User: What surface does this nanobody cover on its target, a bacterial SET domain-containing protein-lysine N-methyltransferase?

Target: MQRESDSYLTPKAESRRKPNGQMGIFAREPIARDEIVAVWGGEILTRAELEQLPERYQQYTMQVEEDFFLGGLGEDATNYFNHSCDPNVGLEGQMVLRALRNIAPEEEICFDYATCDGSAYDEFECHCGAPSCRKRVTGNDWRIPELWEKYRGYFLPYLQRRIDRLKP

Starting nanobody: QLQLVESGGGLVQAGGSLRLSCTASGSRNIMGWFRQGPGKEREFVAVIRLSDGKLYYVDSVKGRFTISRDNAKNTLYLQMNSLKSEDTAVYYCAAEDYYYGYYAYWGKGTRVTVSS

Predicted starting complex, target first:
Amino acid sequence: MQRESDSYLTPKAESRRKPNGQMGIFAREPIARDEIVAVWGGEILTRAELEQLPERYQQYTMQVEEDFFLGGLGEDATNYFNHSCDPNVGLEGQMVLRALRNIAPEEEICFDYATCDGSAYDEFECHCGAPSCRKRVTGNDWRIPELWEKYRGYFLPYLQRRIDRLKP
Amino acid sequence: QLQLVESGGGLVQAGGSLRLSCTASGSRNIMGWFRQGPGKEREFVAVIRLSDGKLYYVDSVKGRFTISRDNAKNTLYLQMNSLKSEDTAVYYCAAEDYYYGYYAYWGKGTRVTVSS
């Protein structure tokens, strides 16, 4: 498999290994509200193709439609954005991560996976430490009404369509 | 849990100086000062990474404010010189969480008012 970087990461951020051994993306200098932090590219996988991958590789994908996933190239730094229940970036449109607020130097950069994940392919116990932490991240988190206002304009289009069908 | 207690705030005339202190019950690699002015979002002011001494300042305070740390006393300082009315804010000491990579621990804040 040939590896290429099809994604953009702002030079104001970098990947780092965390004390728990997992990778994360961190601000190496201040990032202002509304700055673009990342723009994802990569391979498009169908659900059938995703299900054929070993489970450990499925966590390097992002759901982008009901049966389609965006896959990373493994060593692309943008694969390492972690989840937070109190995120500092939002997923705008289909592939852009934009700062929701000013991000201080040395802060980890995270988004809320509820805004893209609509199935059970990447569920886990959450240790983000936020006071609002949901304790578990699931493929059904998009159903939580409090998040609809919190993340207005930041749900992927396919999830926004699901949400619109739940609203009267 | 890490406790952070700020002191040193007060009323000062423009052009004056203040030194803020933050006593911590332990140590963290990333510590800093944040401030929130009336009706504004909280913003970082200065951050220090203790492992290598790297310093960060918001542009509006560069050359006027100095962050430093006394490791023996677990005390973080902010020396604020040439104060301006726009520096009026509640100043908060903050520290990273060891595992979560964000500023998890906050003091209650100390008020700084700069009068003309």

Expert: It covers the target strand E106 to E108 and nearby loops. Binder I30, R49 and Y56 gather around target E106, while binder F34, F44 and Y103 rest on the patch formed by target P30, A104 and P105. The nanobody's CDR3 loop reaches target P19 and H127 to G129. Numbering is sequential along each chain, without an antibody scheme. The structures are modelled, so every effect on binding is a prediction, not a measurement.

User: What happens with D97→S and G101→T?

Expert: The modelled interaction gets weaker. Binder D97 has no stable target contact, while G101 makes a backbone-to-backbone hydrogen bond with target E108. The variant cannot be placed reliably, and this step does not separate the two mutations.

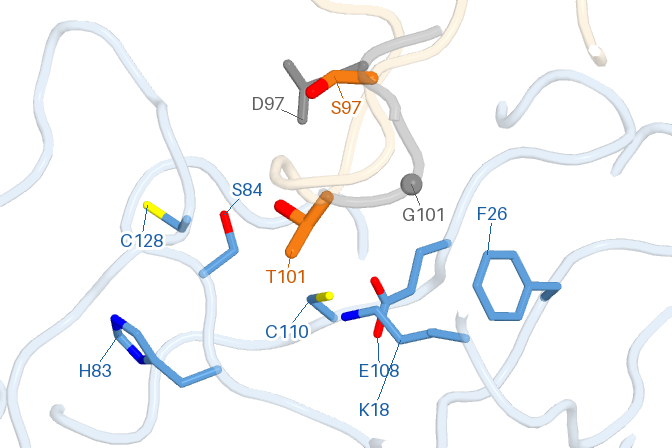
D97→S and G101→T near target K18, F26 and E108, with old side chains gray, new ones orange and target residues blue. Here and below, any dashes link polar atoms that lie close in one sampled model; the text follows the consensus of the predictions, so the two can differ.

User: And R49→W?

Expert: It is a far poorer predicted binder. Binder R49 lies against target E106 and forms a salt bridge with it, despite the like charge of target R16 nearby. Tryptophan yields no dependable pose, plausibly because a bulky neutral ring cannot replace that charge pairing.

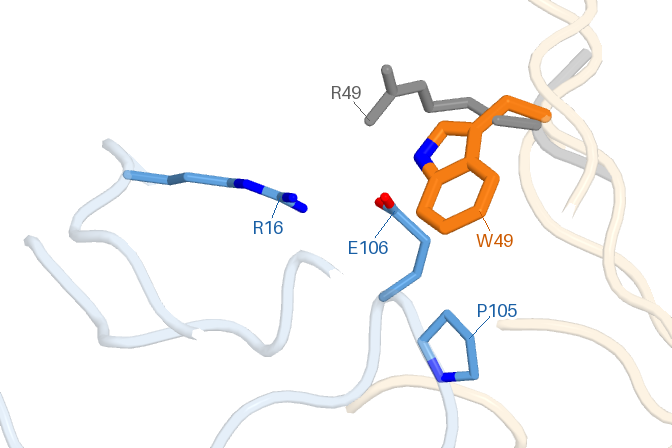
R49→W overlaid on the earlier pose, beside target R16, P105 and E106.

User: What about Y56→E with G101→L?

Expert: The calculation strongly disfavors the pair. Binder Y56 rests on target P105 and E106 and hydrogen-bonds to the latter. Glutamate might repel E106, and leucine might crowd the backbone pairing with target E108, but there is no trustworthy pose to check either idea.

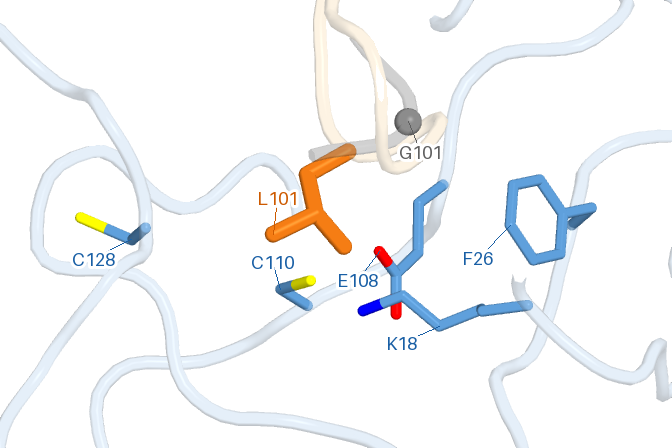
G101→L overlaid on the earlier pose, near target K18, F26 and E108.

User: Suppose those positions take Y56→W and G101→E.

Expert: This variant is expected to be a much weaker binder, and its placement is uncertain. Tryptophan stays aromatic but lacks tyrosine's hydroxyl, while glutamate brings negative charge toward target E108. Either could contribute.

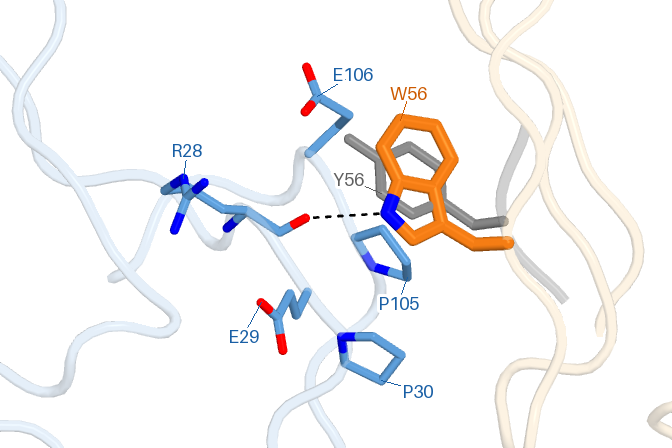
Y56→W with target R28, P30, P105 and E106.

User: What does Y98→E do?

Expert: The modelled interaction gets stronger, and this becomes the baseline. Binder Y98 leans on target P19, which glutamate only grazes. Reduced contact does not explain the gain, though a negative charge may suit the neighborhood of target R16 and K18.

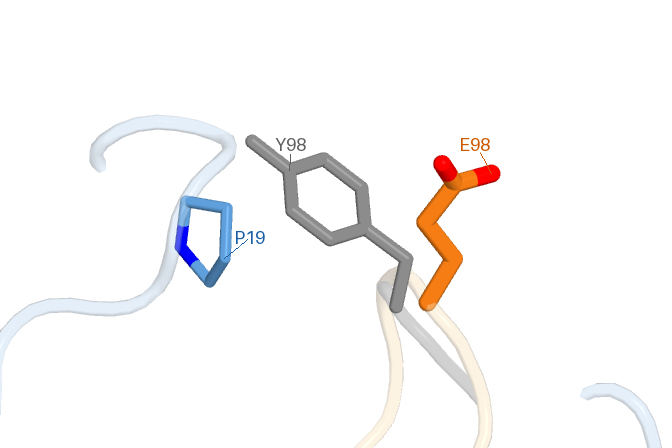
Y98→E beside target P19.

User: How do Y56→W and G101→F fare?

Expert: They make a poorer predicted binder. Binder W56 still covers target P105 and E106, but hydrogen-bonds to the backbone of target R28 instead of to E106. Binder F101 loses the backbone bond to target E108 and finds no lasting replacement. Both lost bonds are possible causes.

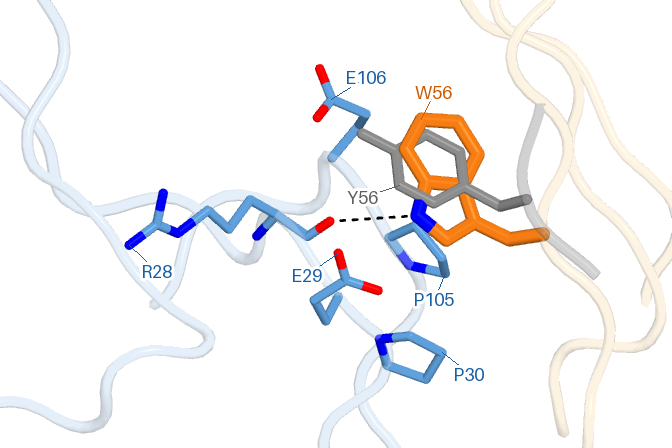
Y56→W among target R28, E29, P105 and E106.

User: And I30→T together with Y100→T?

Expert: This step is disfavored by the calculation. Binder residue 30 touches target E106 either way. Y100 lies against target H127 and C128 and bonds to the H127 backbone, whereas the shorter threonine only skims them. Its neighbors shift too: binder Y102 trades a hydrogen bond with target G129 for one with D86, and Y103 moves its packing from target A104 to E107.

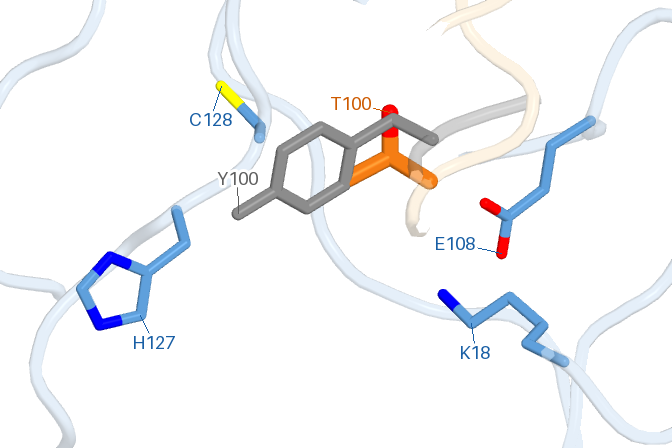
Y100→T near target K18, E108, H127 and C128.

User: What comes of K54→W and G101→I?

Expert: The modelled interaction gets much weaker. Binder K54 only brushes target R28, so it has little contact to lose. Branched isoleucine may obstruct the backbone's approach to target E108, but with two mutations and no reliable pose, that remains an inference.

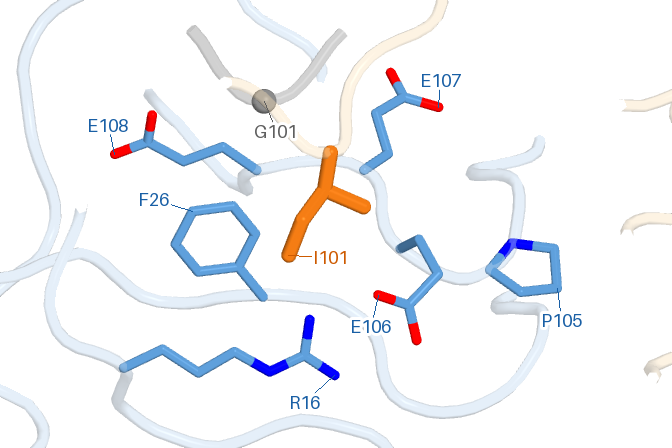
G101→I overlaid on the earlier pose, near target F26, E107 and E108.

User: What about Y100→T with Y102→R?

Expert: The pair gives a better predicted binder, and both join E98 in the baseline. Binder T100 keeps contact with target C128 but loses the bond to H127. R102 gives up tyrosine's contacts with target G129 for a salt bridge to D86 and a hydrogen bond to its backbone. That pairing seems to outweigh the closeness of the target's positive R101.

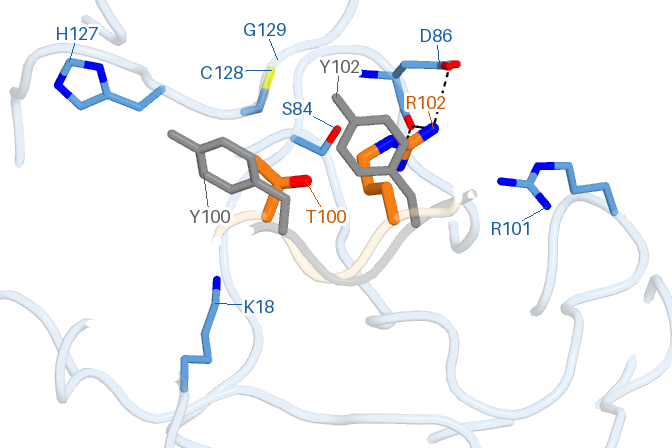
Y100→T and Y102→R with target D86, R101, H127 and C128.

User: How about Y56→R and Y103→A?

Expert: They are heavily disfavored by the calculation. Binder Y56 covers target P105 and E106, while Y103 rests on target A104 and bonds to the P105 backbone. No convincing pose remains, perhaps because both rings leave the same patch at once.

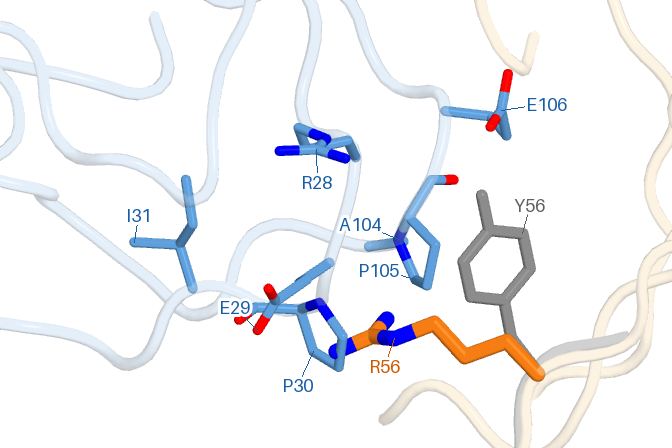
Y56→R overlaid on the earlier pose, near target P30, P105 and E106.

User: What does R102→A do alone?

Expert: The modelled interaction weakens. Alanine loses the salt bridge and hydrogen bond to target D86 and holds no other contact, which suggests that arginine's reach and charge contribute.

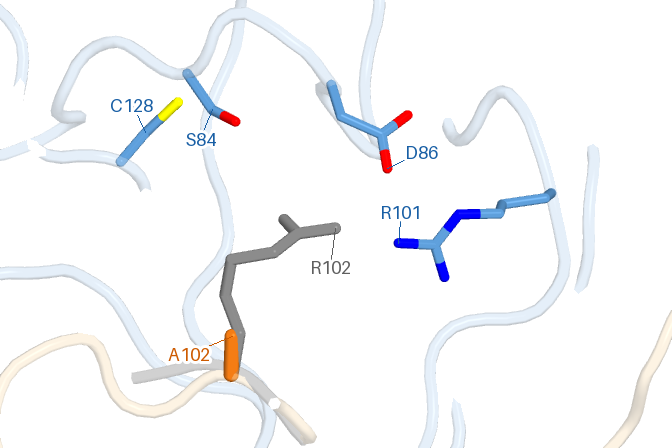
R102→A near target S84, D86, R101 and C128.

User: And R102→K with Y103→K?

Expert: The result is a far poorer predicted binder, with no settled placement. Lysine keeps the charge at binder 102 but lacks arginine's broad hydrogen-bonding group. The other mutation removes the ring against target A104, so this step cannot show whether K102 alone is tolerated.

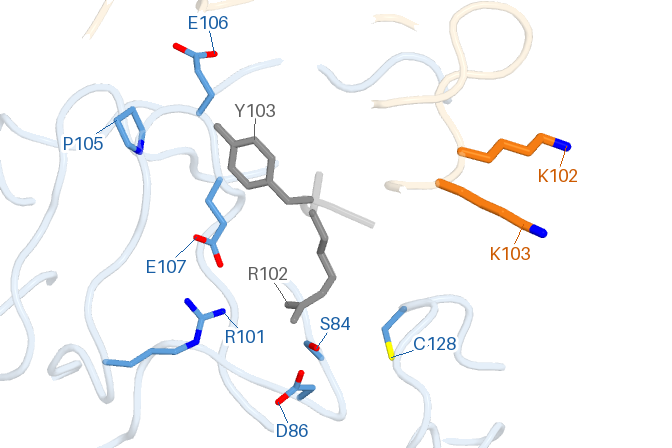
R102→K and Y103→K overlaid on the earlier pose, near target D86, P105 and E107.

User: What follows from I30→T, Y99→D and A104→G in the binder?

Expert: The variant is expected to be a weaker binder. T30 still meets target E106, and binder 104 has no stable contact in either form. D99 loses tyrosine's packing against target P19 and just grazes H127. Binder R102 also shifts to target E107 and E108, dropping its D86 salt bridge. No single mutation can be blamed.

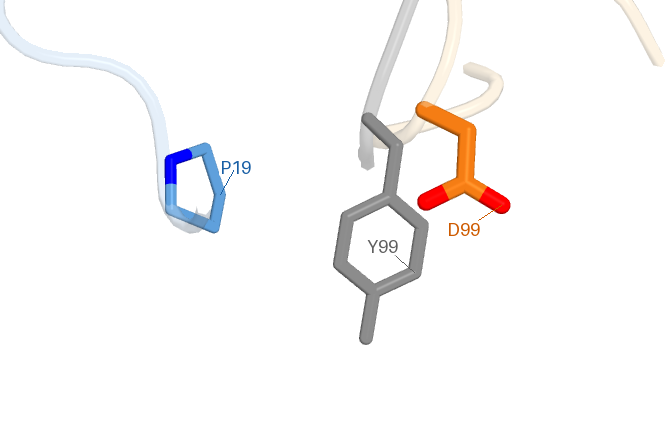
Y99→D beside target P19.

User: How does R102→H compare?

Expert: The calculation disfavors it. Histidine is shorter and mostly neutral, and only brushes target S84 and C128 where arginine engages D86. As with alanine, reach and charge appear to be missing.

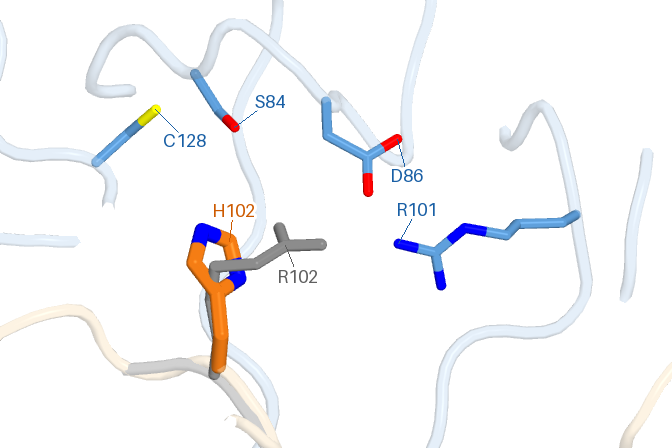
R102→H with target S84, D86, R101 and C128.

User: What about G101→A and R102→Y?

Expert: The modelled interaction becomes far weaker. Binder A101 touches target F26 and E107 but loses the backbone bond to E108. Y102 hydrogen-bonds to target D86 and lies against it, G129 and A130, but cannot form a salt bridge. The added packing apparently fails to cover those losses.

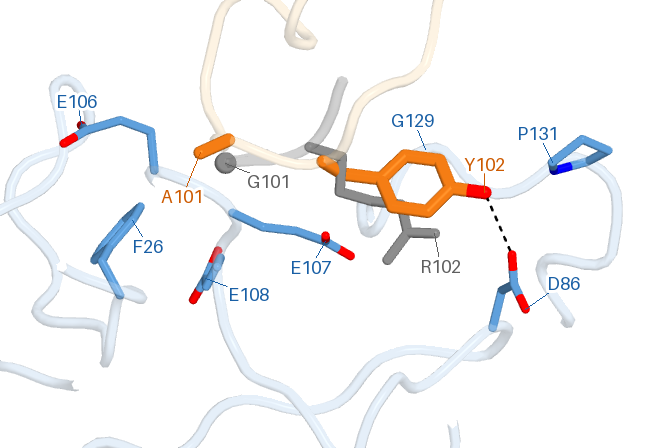
G101→A and R102→Y near target F26, D86, E108 and G129.

User: And E96→L, Y99→D and T100→H?

Expert: This combination is expected to be a stronger binder, and all three enter the baseline. Binder E96 has no stable contact, whereas leucine nestles against target E106 and removes a negative charge near it. H100 restores the hydrogen bond to the target H127 backbone and lies along C128 and G129. D99 exchanges packing on target P19 for glancing contact with K18 and P19. The new contacts may explain the gain, but no mutation is isolated.

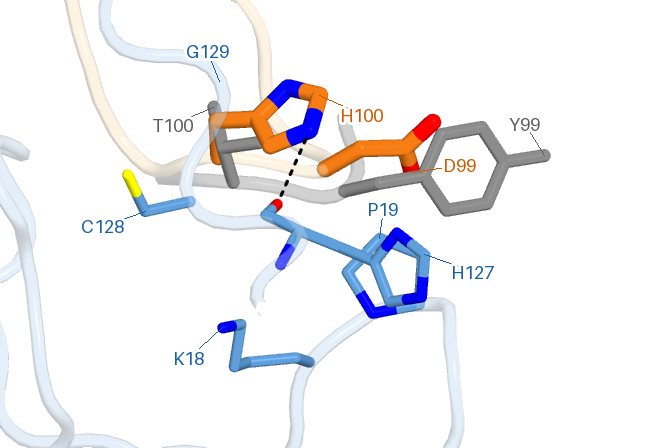
Y99→D and T100→H with target K18, P19, H127, C128 and G129.

User: What does G101→T do by itself?

Expert: It gives a poorer predicted binder. Threonine keeps the backbone bond to target E108 and even adds a hydrogen bond and packing there. However, binder H100 loses its hold on target H127, C128 and G129. Glycine may let the loop adopt a shape that reaches both sites.

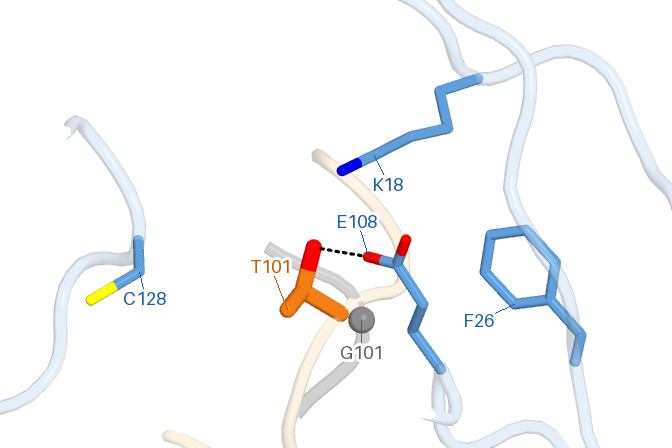
G101→T near target K18, F26, E108 and C128.

User: And I30→N?

Expert: Predicted binding is essentially unchanged, so the baseline keeps I30. Asparagine also sits against target E106, and although binder R49 loses its packing there, no clear cost appears.

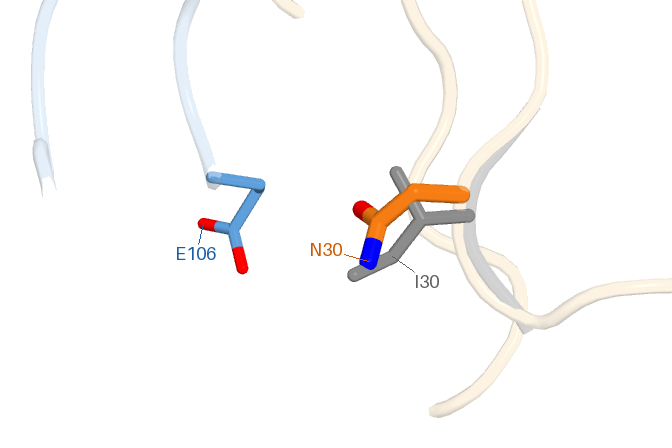
I30→N beside target E106.

User: Which design comes out best overall?

Expert: The one carrying E96→L, Y98→E, Y99→D, Y100→H and Y102→R. It is a far better predicted binder than the start, with a confidently modelled interface.

Its sequence: QLQLVESGGGLVQAGGSLRLSCTASGSRNIMGWFRQGPGKEREFVAVIRLSDGKLYYVDSVKGRFTISRDNAKNTLYLQMNSLKSEDTAVYYCAALDEDHGRYAYWGKGTRVTVSS

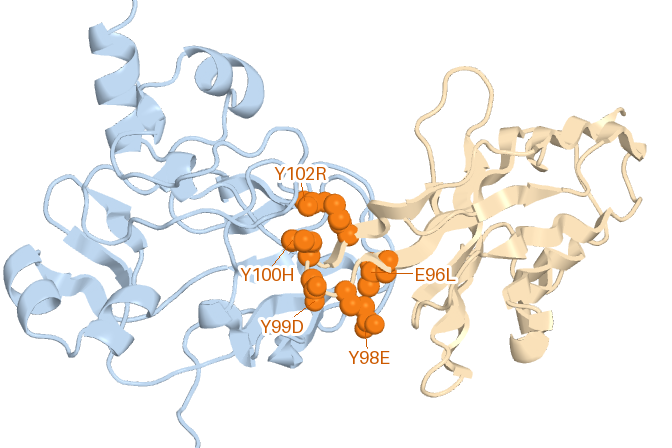
The whole final complex, with the target pale blue, the binder pale orange and side chains that differ from the start as orange spheres.

User: What does this target want from a binder?

Expert: The predictions favor surrounding target E106 with a salt bridge from binder R49, a hydrogen-bonding ring at Y56, and packing from L96 and position 30, where asparagine does about as well as isoleucine. Binder aromatics F34, F44 and Y103 cover the target's P30, A104 and P105 patch, and binder E41 pairs with target R33, though F34, F44 and E41 are never varied.

In CDR3, they favor glutamate over tyrosine at 98, glycine at 101 for backbone pairing with target E108, and arginine over alanine or histidine at 102. That arginine meets target D86 in earlier models but S84 and A130 in the final one, so its partner is uncertain. Binder H100 holds the target's H127 loop, although its benefit is seen only in combination.

The changes to avoid are tryptophan at binder 49, a side chain at 101 and, on the evidence of paired mutations only, replacing Y56 or Y103.